# A helical minibinder against region 4 of sigma-70

The surface covered by this binder was a largely hydrophobic patch on region 4 of sigma-70 from Pseudomonadota. Several target helices supplied leucine, valine and phenylalanine side chains, and a 74-residue minibinder laid two of its own helices against them. All structures and effects on binding described here were computed rather than measured, and they may be mistaken.

Target sequence: MIKLASKNRRLIRKLEQAMLRMAPCDRVIFLGHFVDDATFFELARQHGVSVAEVEAALRRGLVILADILEPEPQRWWRFWRR

Starting binder: SIKKRIVQFFFNISFFLIDLIRKQKAAGSKKAKKIVAFNLKLLALLIEQIKEFGGPEFQATLKEVEKLYKEVAQ

Modelled complex:
């Protein structure tokens, strides 16, 4: 029970961090597509950009998500904090 | 619930990646092969998150995503 609740909070915090790391325009496009089911065409029209620019925004968001979801790196630097 | 929304969000991304991988494999270029490898890695990470975060109510959809993952990873 406690371990499962702790893992859920960690994942939620990671997702929040991923959203905050996205540029605001990219975040709106990313959420519009993956949460609101907007098509590439609808997003391109709404934001005054090409479909290629929508695709690029989605790819940038996916890179940030991948970075956040990877296992945490080893913390070798904790022995030198400067 | 917040859990259901997060799992649905991961499934939406997973299906998007599956479709993207299919298109990139059809293109067949050297650049496309690198993008496929990245997208396969991200898809595997999402599947692991769904396994750990999701409960039994998501198992049917998870099995479908795992089946599609195996198909596009070949």
């Amino acid at each position: 029970m406690i371990k499962l609740a702790s893992k859920n909070r960690r994942l939620i915090r990671k997702l929040e961090q991923a959203m905050l790391r996205m540029a605001p325009c990219d975040r709106v496009i990313f959420l519009g597509h993956f949460v609101d089911d907007a098509t590439f065409f609808e997003l391109a029209r709404q934001h005054g950009v090409s479909v290629a620019e929508v695709e690029a925004a989605l790819r940038r968001g996916l890179v940030i998500l991948a970075d956040i979801l990877e296992p945490e790196p080893q913390r070798w630097w904790r022995f030198w904090r400067r | 619930s917040i859990k259901k929304r997060i799992v649905q969000f991961f499934f939406n991304i997973s299906f998007f990646l599956i479709d993207l991988i299919r298109k990139q494999k059809a293109a067949g270029s050297k650049k496309a092969k690198k993008i496929v490898a990245f997208n396969l890695k991200l898809l595997a990470l999402l599947i692991e998150q769904i396994k750990e975060f999701g409960g039994p109510e998501f198992q049917a959809t998870l099995k479908e995503v795992e089946k599609l993952y195996k198909e596009v990873a070949q």

On the binder's first helix, I6 and F10 lay around target L15, while F9, N12, I13 and F16 gathered around target F34. On the second, F38, K41, L42 and Q49 followed the target from L62 to E70, and F53 met target N8 and L11. Each design was made from the best one so far, called the parent.

## 1. N12M/E52A/F53L

N12M/E52A/F53L was a far poorer predicted binder than the parent. In the parent, N12 had hydrogen-bonded to the backbone of target F34, E52 had grazed target L4 and K7, and F53 had rested on target N8 and L11. The variant could not be placed reliably, and the effects of its mutations could not be separated.

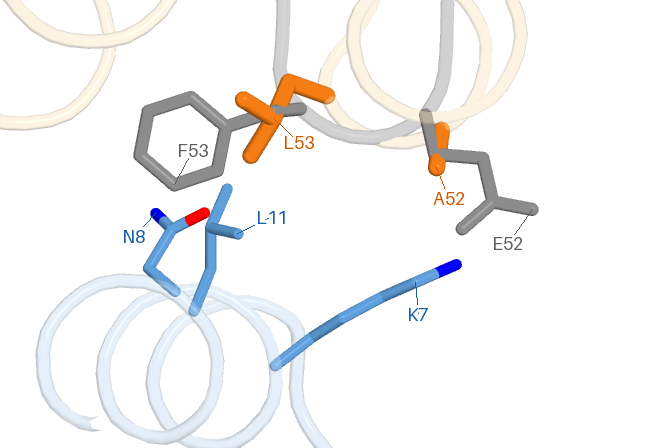
F53L and E52A near target K7, N8 and L11, with old side chains gray, new ones orange and target residues blue. Throughout, dashed lines are the polar contacts of just the one model drawn; the discussion ignores those that don't recur across predictions.

## 2. N12I

N12I alone was strongly disfavored by the calculation, and no dependable binding arrangement emerged. Isoleucine is close to asparagine in size but has no side-chain amide, so loss of the hydrogen bond to the backbone of target F34 was a plausible cause.

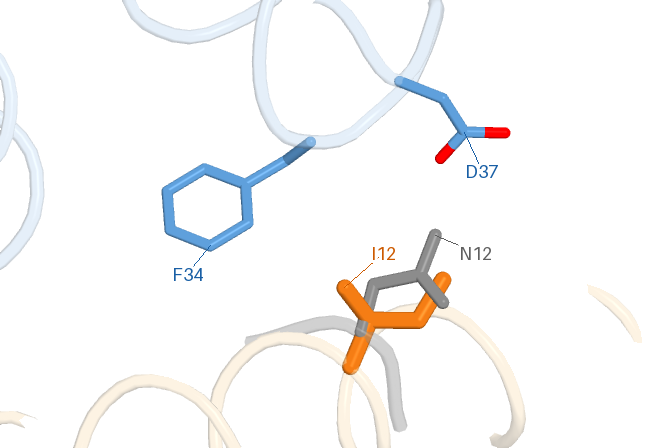
N12I beside target F34 and D37.

## 3. I13S/L17F/F53Y

I13S/L17F/F53Y gave a much poorer predicted binder, whose position on the target was uncertain. Serine removed most of the hydrocarbon with which I13 had covered target F30 and F34. The other mutations added bulk near target L62 and a hydroxyl near target N8 and L11, and either may have contributed.

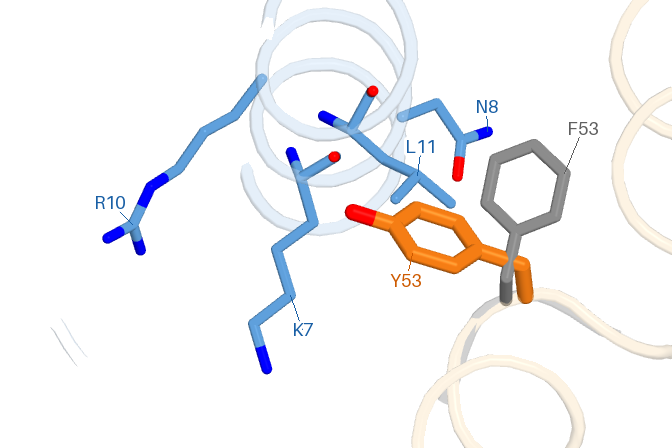
F53Y laid onto the parent's pose, with target K7, N8, R10 and L11.

## 4. N12T

N12T was a poorer predicted binder than the parent. Threonine lay against target F34 but did not reproduce the backbone hydrogen bond, perhaps because its hydroxyl has a shorter reach than the amide of asparagine.

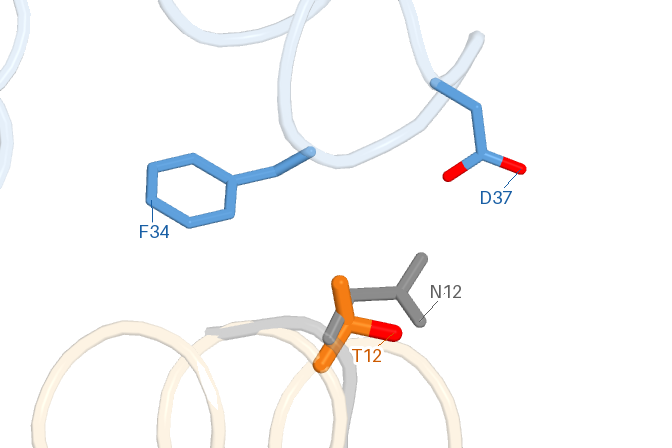
N12T with target F34 and D37.

## 5. F10K/F38Y/L42R

The calculation heavily disfavored F10K/F38Y/L42R and yielded no trustworthy complex. F10 had contacted target L11 and L15, F38 target V63 and A66, and L42 target L62 and A66. Burying two charges and a hydroxyl on these nonpolar surfaces would probably be costly.

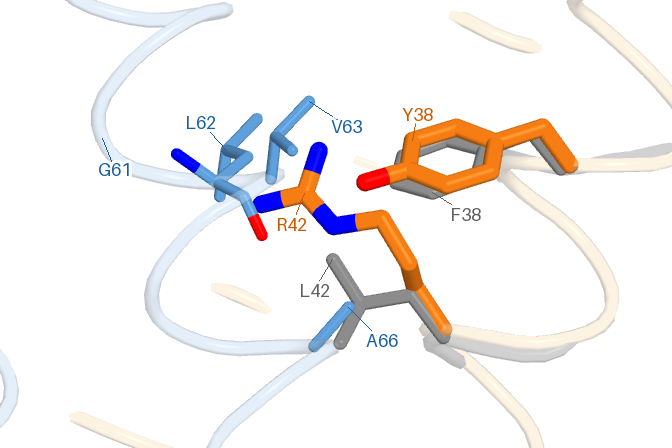
L42R and F38Y laid onto the parent's pose, with target G61, L62, V63 and A66.

## 6. I6F/I13L/L42M

I6F/I13L/L42M was a far poorer predicted binder, with no well-defined placement. I6 had fitted against target I12 and L15, I13 against target F30 and F34, and L42 against target L62 and A66. All the replacements were hydrophobic, which suggested that shape also mattered at one or more of these sites.

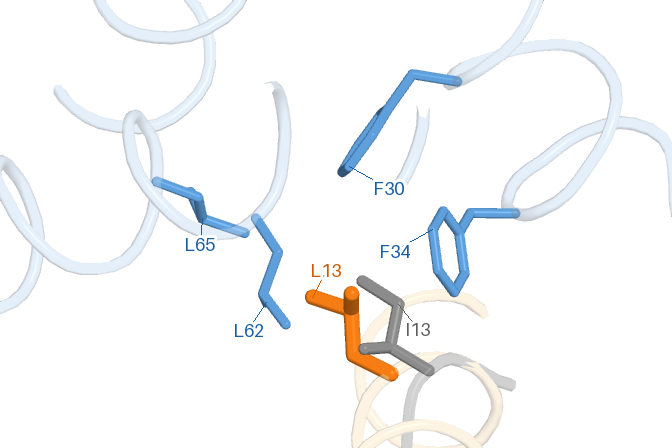
I13L among target F30, F34, L62 and L65.

## 7. I35Y/K41V/Q49M

I35Y/K41V/Q49M was sharply disfavored by the calculation. Valine could not keep the salt bridge from K41 to target E70, methionine replaced a glutamine resting on target L69, and tyrosine enlarged a residue that had lacked a stable contact. The modelled complex was too uncertain to show which change mattered.

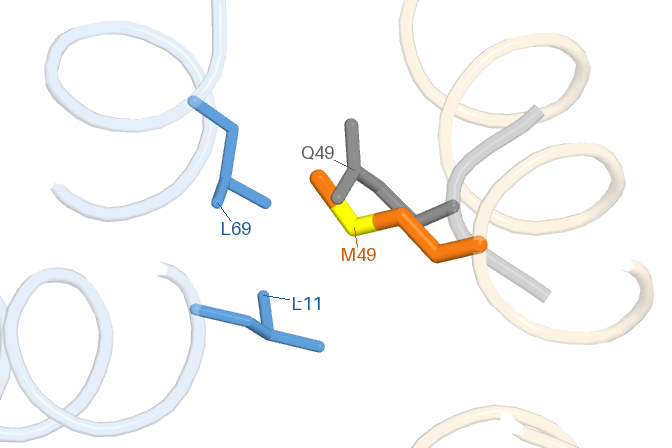
Q49M near target L11 and L69.

## 8. L42R/L46H/E52D

With L42R/L46H/E52D, the design became a much poorer predicted binder and lost its defined orientation. Arginine again put a charge where leucine had met target L62 and A66, a likely but unisolated penalty. L46 had only brushed target L65 and L69, as had E52 target L4 and K7.

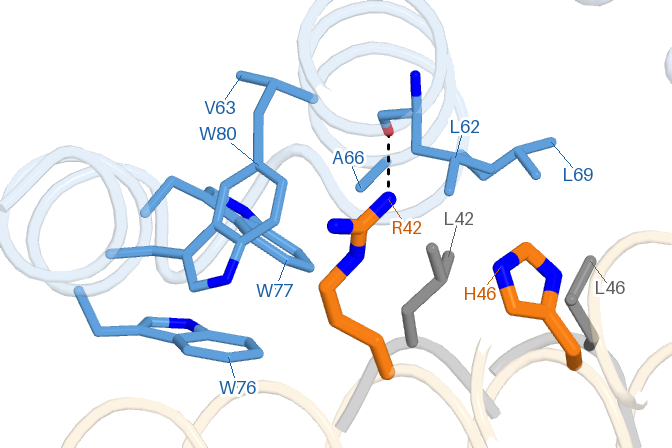
L42R and L46H with target L62, A66, L69 and nearby tryptophans.

## 9. I2W/F10I/N12W

The calculation strongly disfavored I2W/F10I/N12W, leaving the new contacts unresolved. Tryptophans replaced I2, which had skimmed target I12, and N12, which had bonded to the target backbone, while F10I shrank a side chain facing target L11 and L15. The earlier single mutations at position 12 made N12W a reasonable suspect.

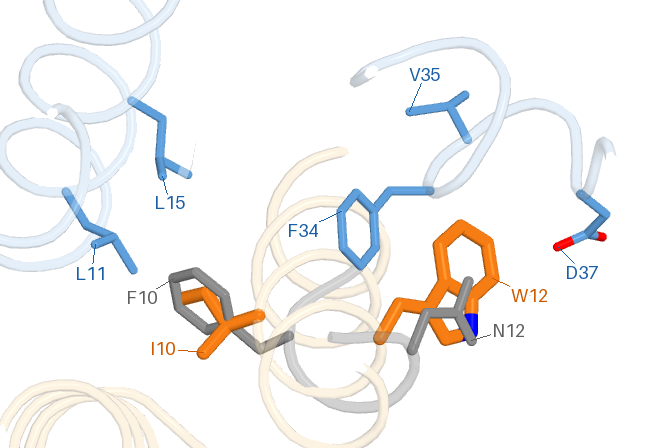
N12W and F10I with target L11, L15, F34, V35 and D37.

## 10. F10I/F16Y/K41M

F10I/F16Y/K41M was a far better predicted binder and became the parent. Y16 kept the ring's contacts with target F34, F40, L58 and L62. I10 only grazed target L11, and M41 exchanged the salt bridge to target E70 for a light touch on target A66.

Elsewhere, binder F9 gained contact with target L15, and binder Q49 with target L11. The smaller residue at position 10 may have let them settle onto the surface that F10 had occupied, although this design isolated none of its mutations.

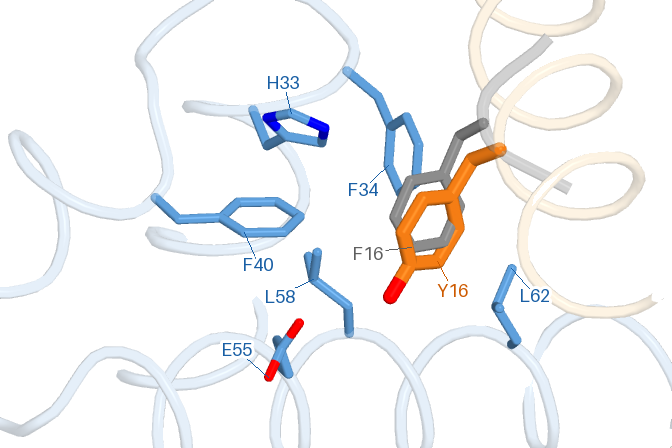
F16Y among target H33, F34, F40, E55, L58 and L62.

## 11. M41K

The reversion M41K left predicted binding about the same, and the parent retained methionine. Lysine restored the salt bridge to target E70, while binder L45 lost its contact with that residue, possibly an even trade. The preceding gain therefore probably came from F10I, F16Y or both.

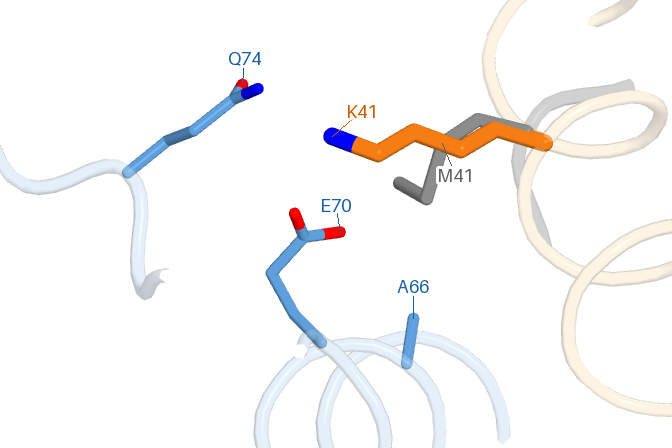
M41K near target A66, E70 and Q74.

## 12. F38W

F38W produced a far poorer predicted binder. Tryptophan kept the contacts with target V63 and A66 and also reached target L62, but binder L45 lost its hold on target L69. The larger ring may have disturbed the seating of the second helix.

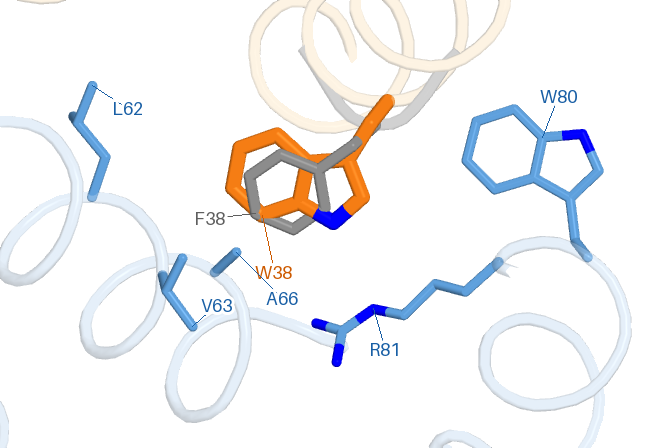
F38W with target L62, V63, A66, W80 and R81.

## 13. L17I/Q24M/L42A

L17I/Q24M/L42A was heavily disfavored by the calculation, which found no convincing fit. L17 had made only glancing contact with target L62, and Q24 had no consistent partner. The likeliest cause was the shortening of L42, since alanine could hardly fill the same space against target L62 and A66.

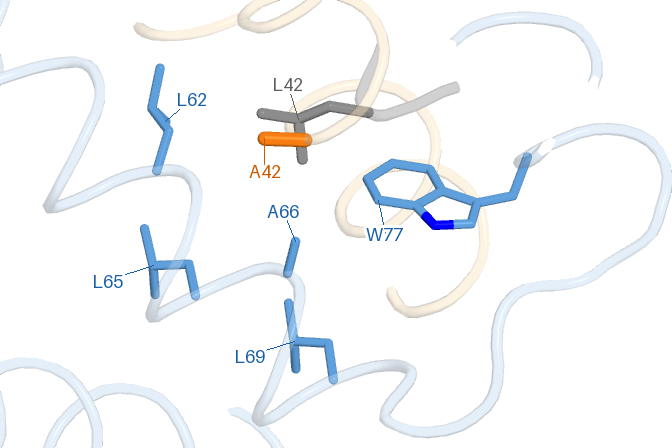
L42A facing target L62, L65, A66, L69 and W77.

## 14. N12R/M41K/G54A

N12R/M41K/G54A was a much poorer predicted binder. R12 lay against target F34 and hydrogen-bonded to the backbone of target F34 and V35. K41 scarcely reached target E70, and binder L45 shifted from target E70 to P71. These contacts did not explain the loss. As M41K alone had been neutral, the cost may have come from accommodating arginine or from replacing a flexible loop glycine that had no steady target contact.

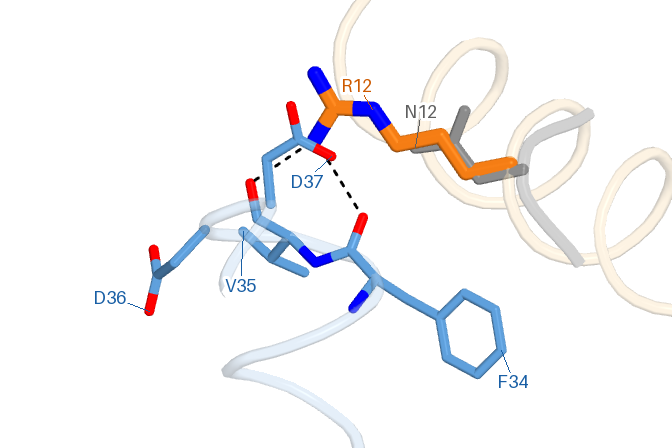
N12R beside target F34, V35, D36 and D37.

## 15. I13W/L17F/L46F

The calculation sharply disfavored I13W/L17F/L46F and could not position the binder with confidence. I13 had sat against target F30 and F34, with L17 lightly touching target L62 and L46 skimming target L65 and L69. Three larger aromatic side chains may have overfilled this region.

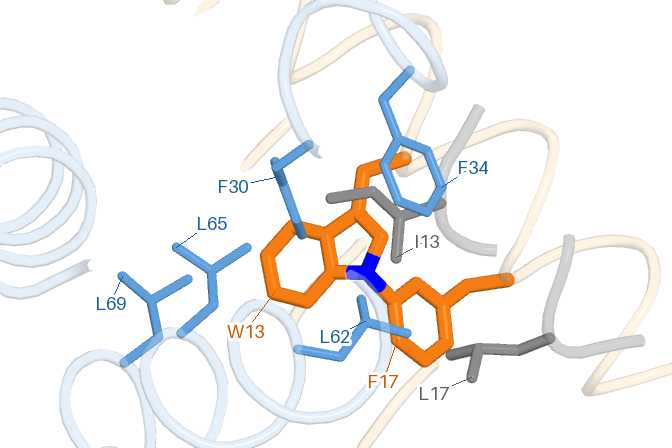
I13W and L17F among target F30, F34, L62, L65 and L69.

## 16. I13V/L17I/L46F

I13V/L17I/L46F made a far poorer predicted binder. I17 pressed more fully on target L62, and F46 on target L65 and L69. However, V13 kept target F34 while losing F30, and binder L45 lost target L69. Closer packing at two positions apparently did not compensate for the disruption around them.

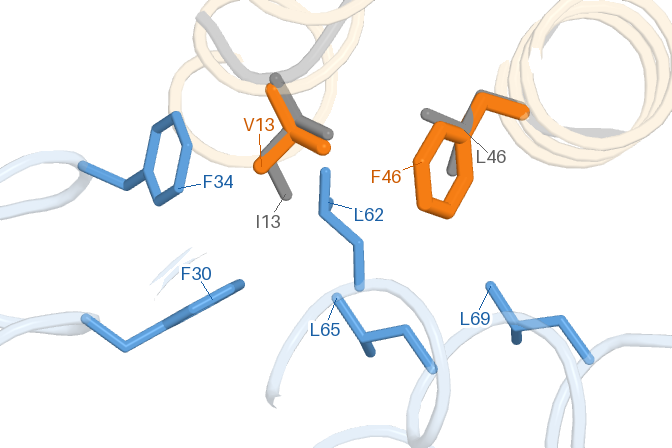
I13V and L46F with target F30, F34, L62, L65 and L69.

## 17. L20D

L20D was favored by the calculation and was carried forward. On the first helix, leucine had only brushed target L62, whereas aspartate formed a salt bridge with target R59. Binder I35 also came to rest against that arginine. The mutation apparently gave up little hydrophobic contact in return for a complementary charge.

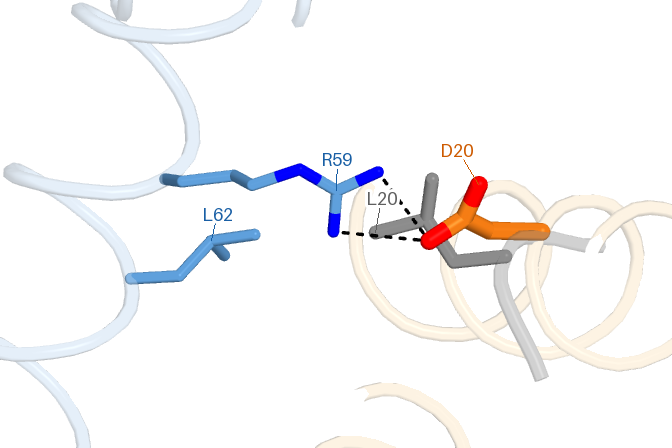
L20D near target R59 and L62.

## What the target wants from a binder

The best design overall was design 17, which carried F10I/F16Y/L20D/K41M and was a far better predicted binder than the start.

Final binder: SIKKRIVQFIFNISFYLIDDIRKQKAAGSKKAKKIVAFNLMLLALLIEQIKEFGGPEFQATLKEVEKLYKEVAQ

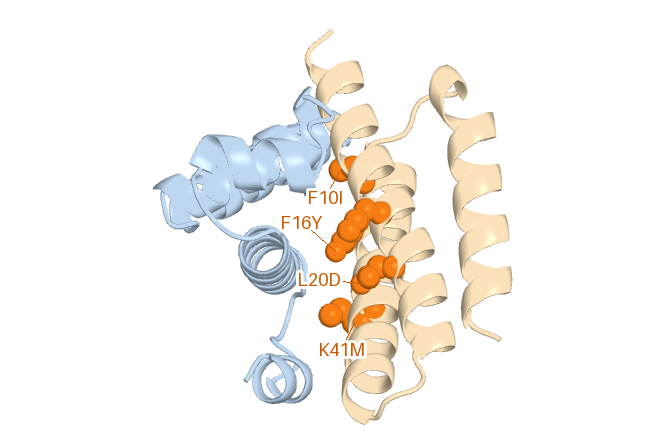
The final complex, with the target pale blue, the binder pale orange and side chains that differ from the start as orange spheres.

In this confidently modelled interface, the predictions favored a hydrophobic first helix, with I6 on target I12 and L15, and F9, I13 and Y16 around target F34. Isoleucine at binder position 10 and tyrosine at 16 were favored as a pair. Two polar residues had support from single mutations: asparagine at 12, bonded to the backbone of target F34, and aspartate at 20, paired with target R59.

On the second helix, the calculation preferred phenylalanine to tryptophan at position 38, which finally lay against target L62, V63, A66, W77 and W80. Binder L42 covered target L62 and A66, while Q49 and F53 met target L11, although these three were only ever changed alongside other residues. Position 41 accepted either methionine or lysine.

The predictions argued against replacing binder N12 or enlarging F38. Less directly, they disfavored charges on the nonpolar face and changes of size or branching at binder positions 13 and 42. Added contacts did not by themselves make a better predicted binder.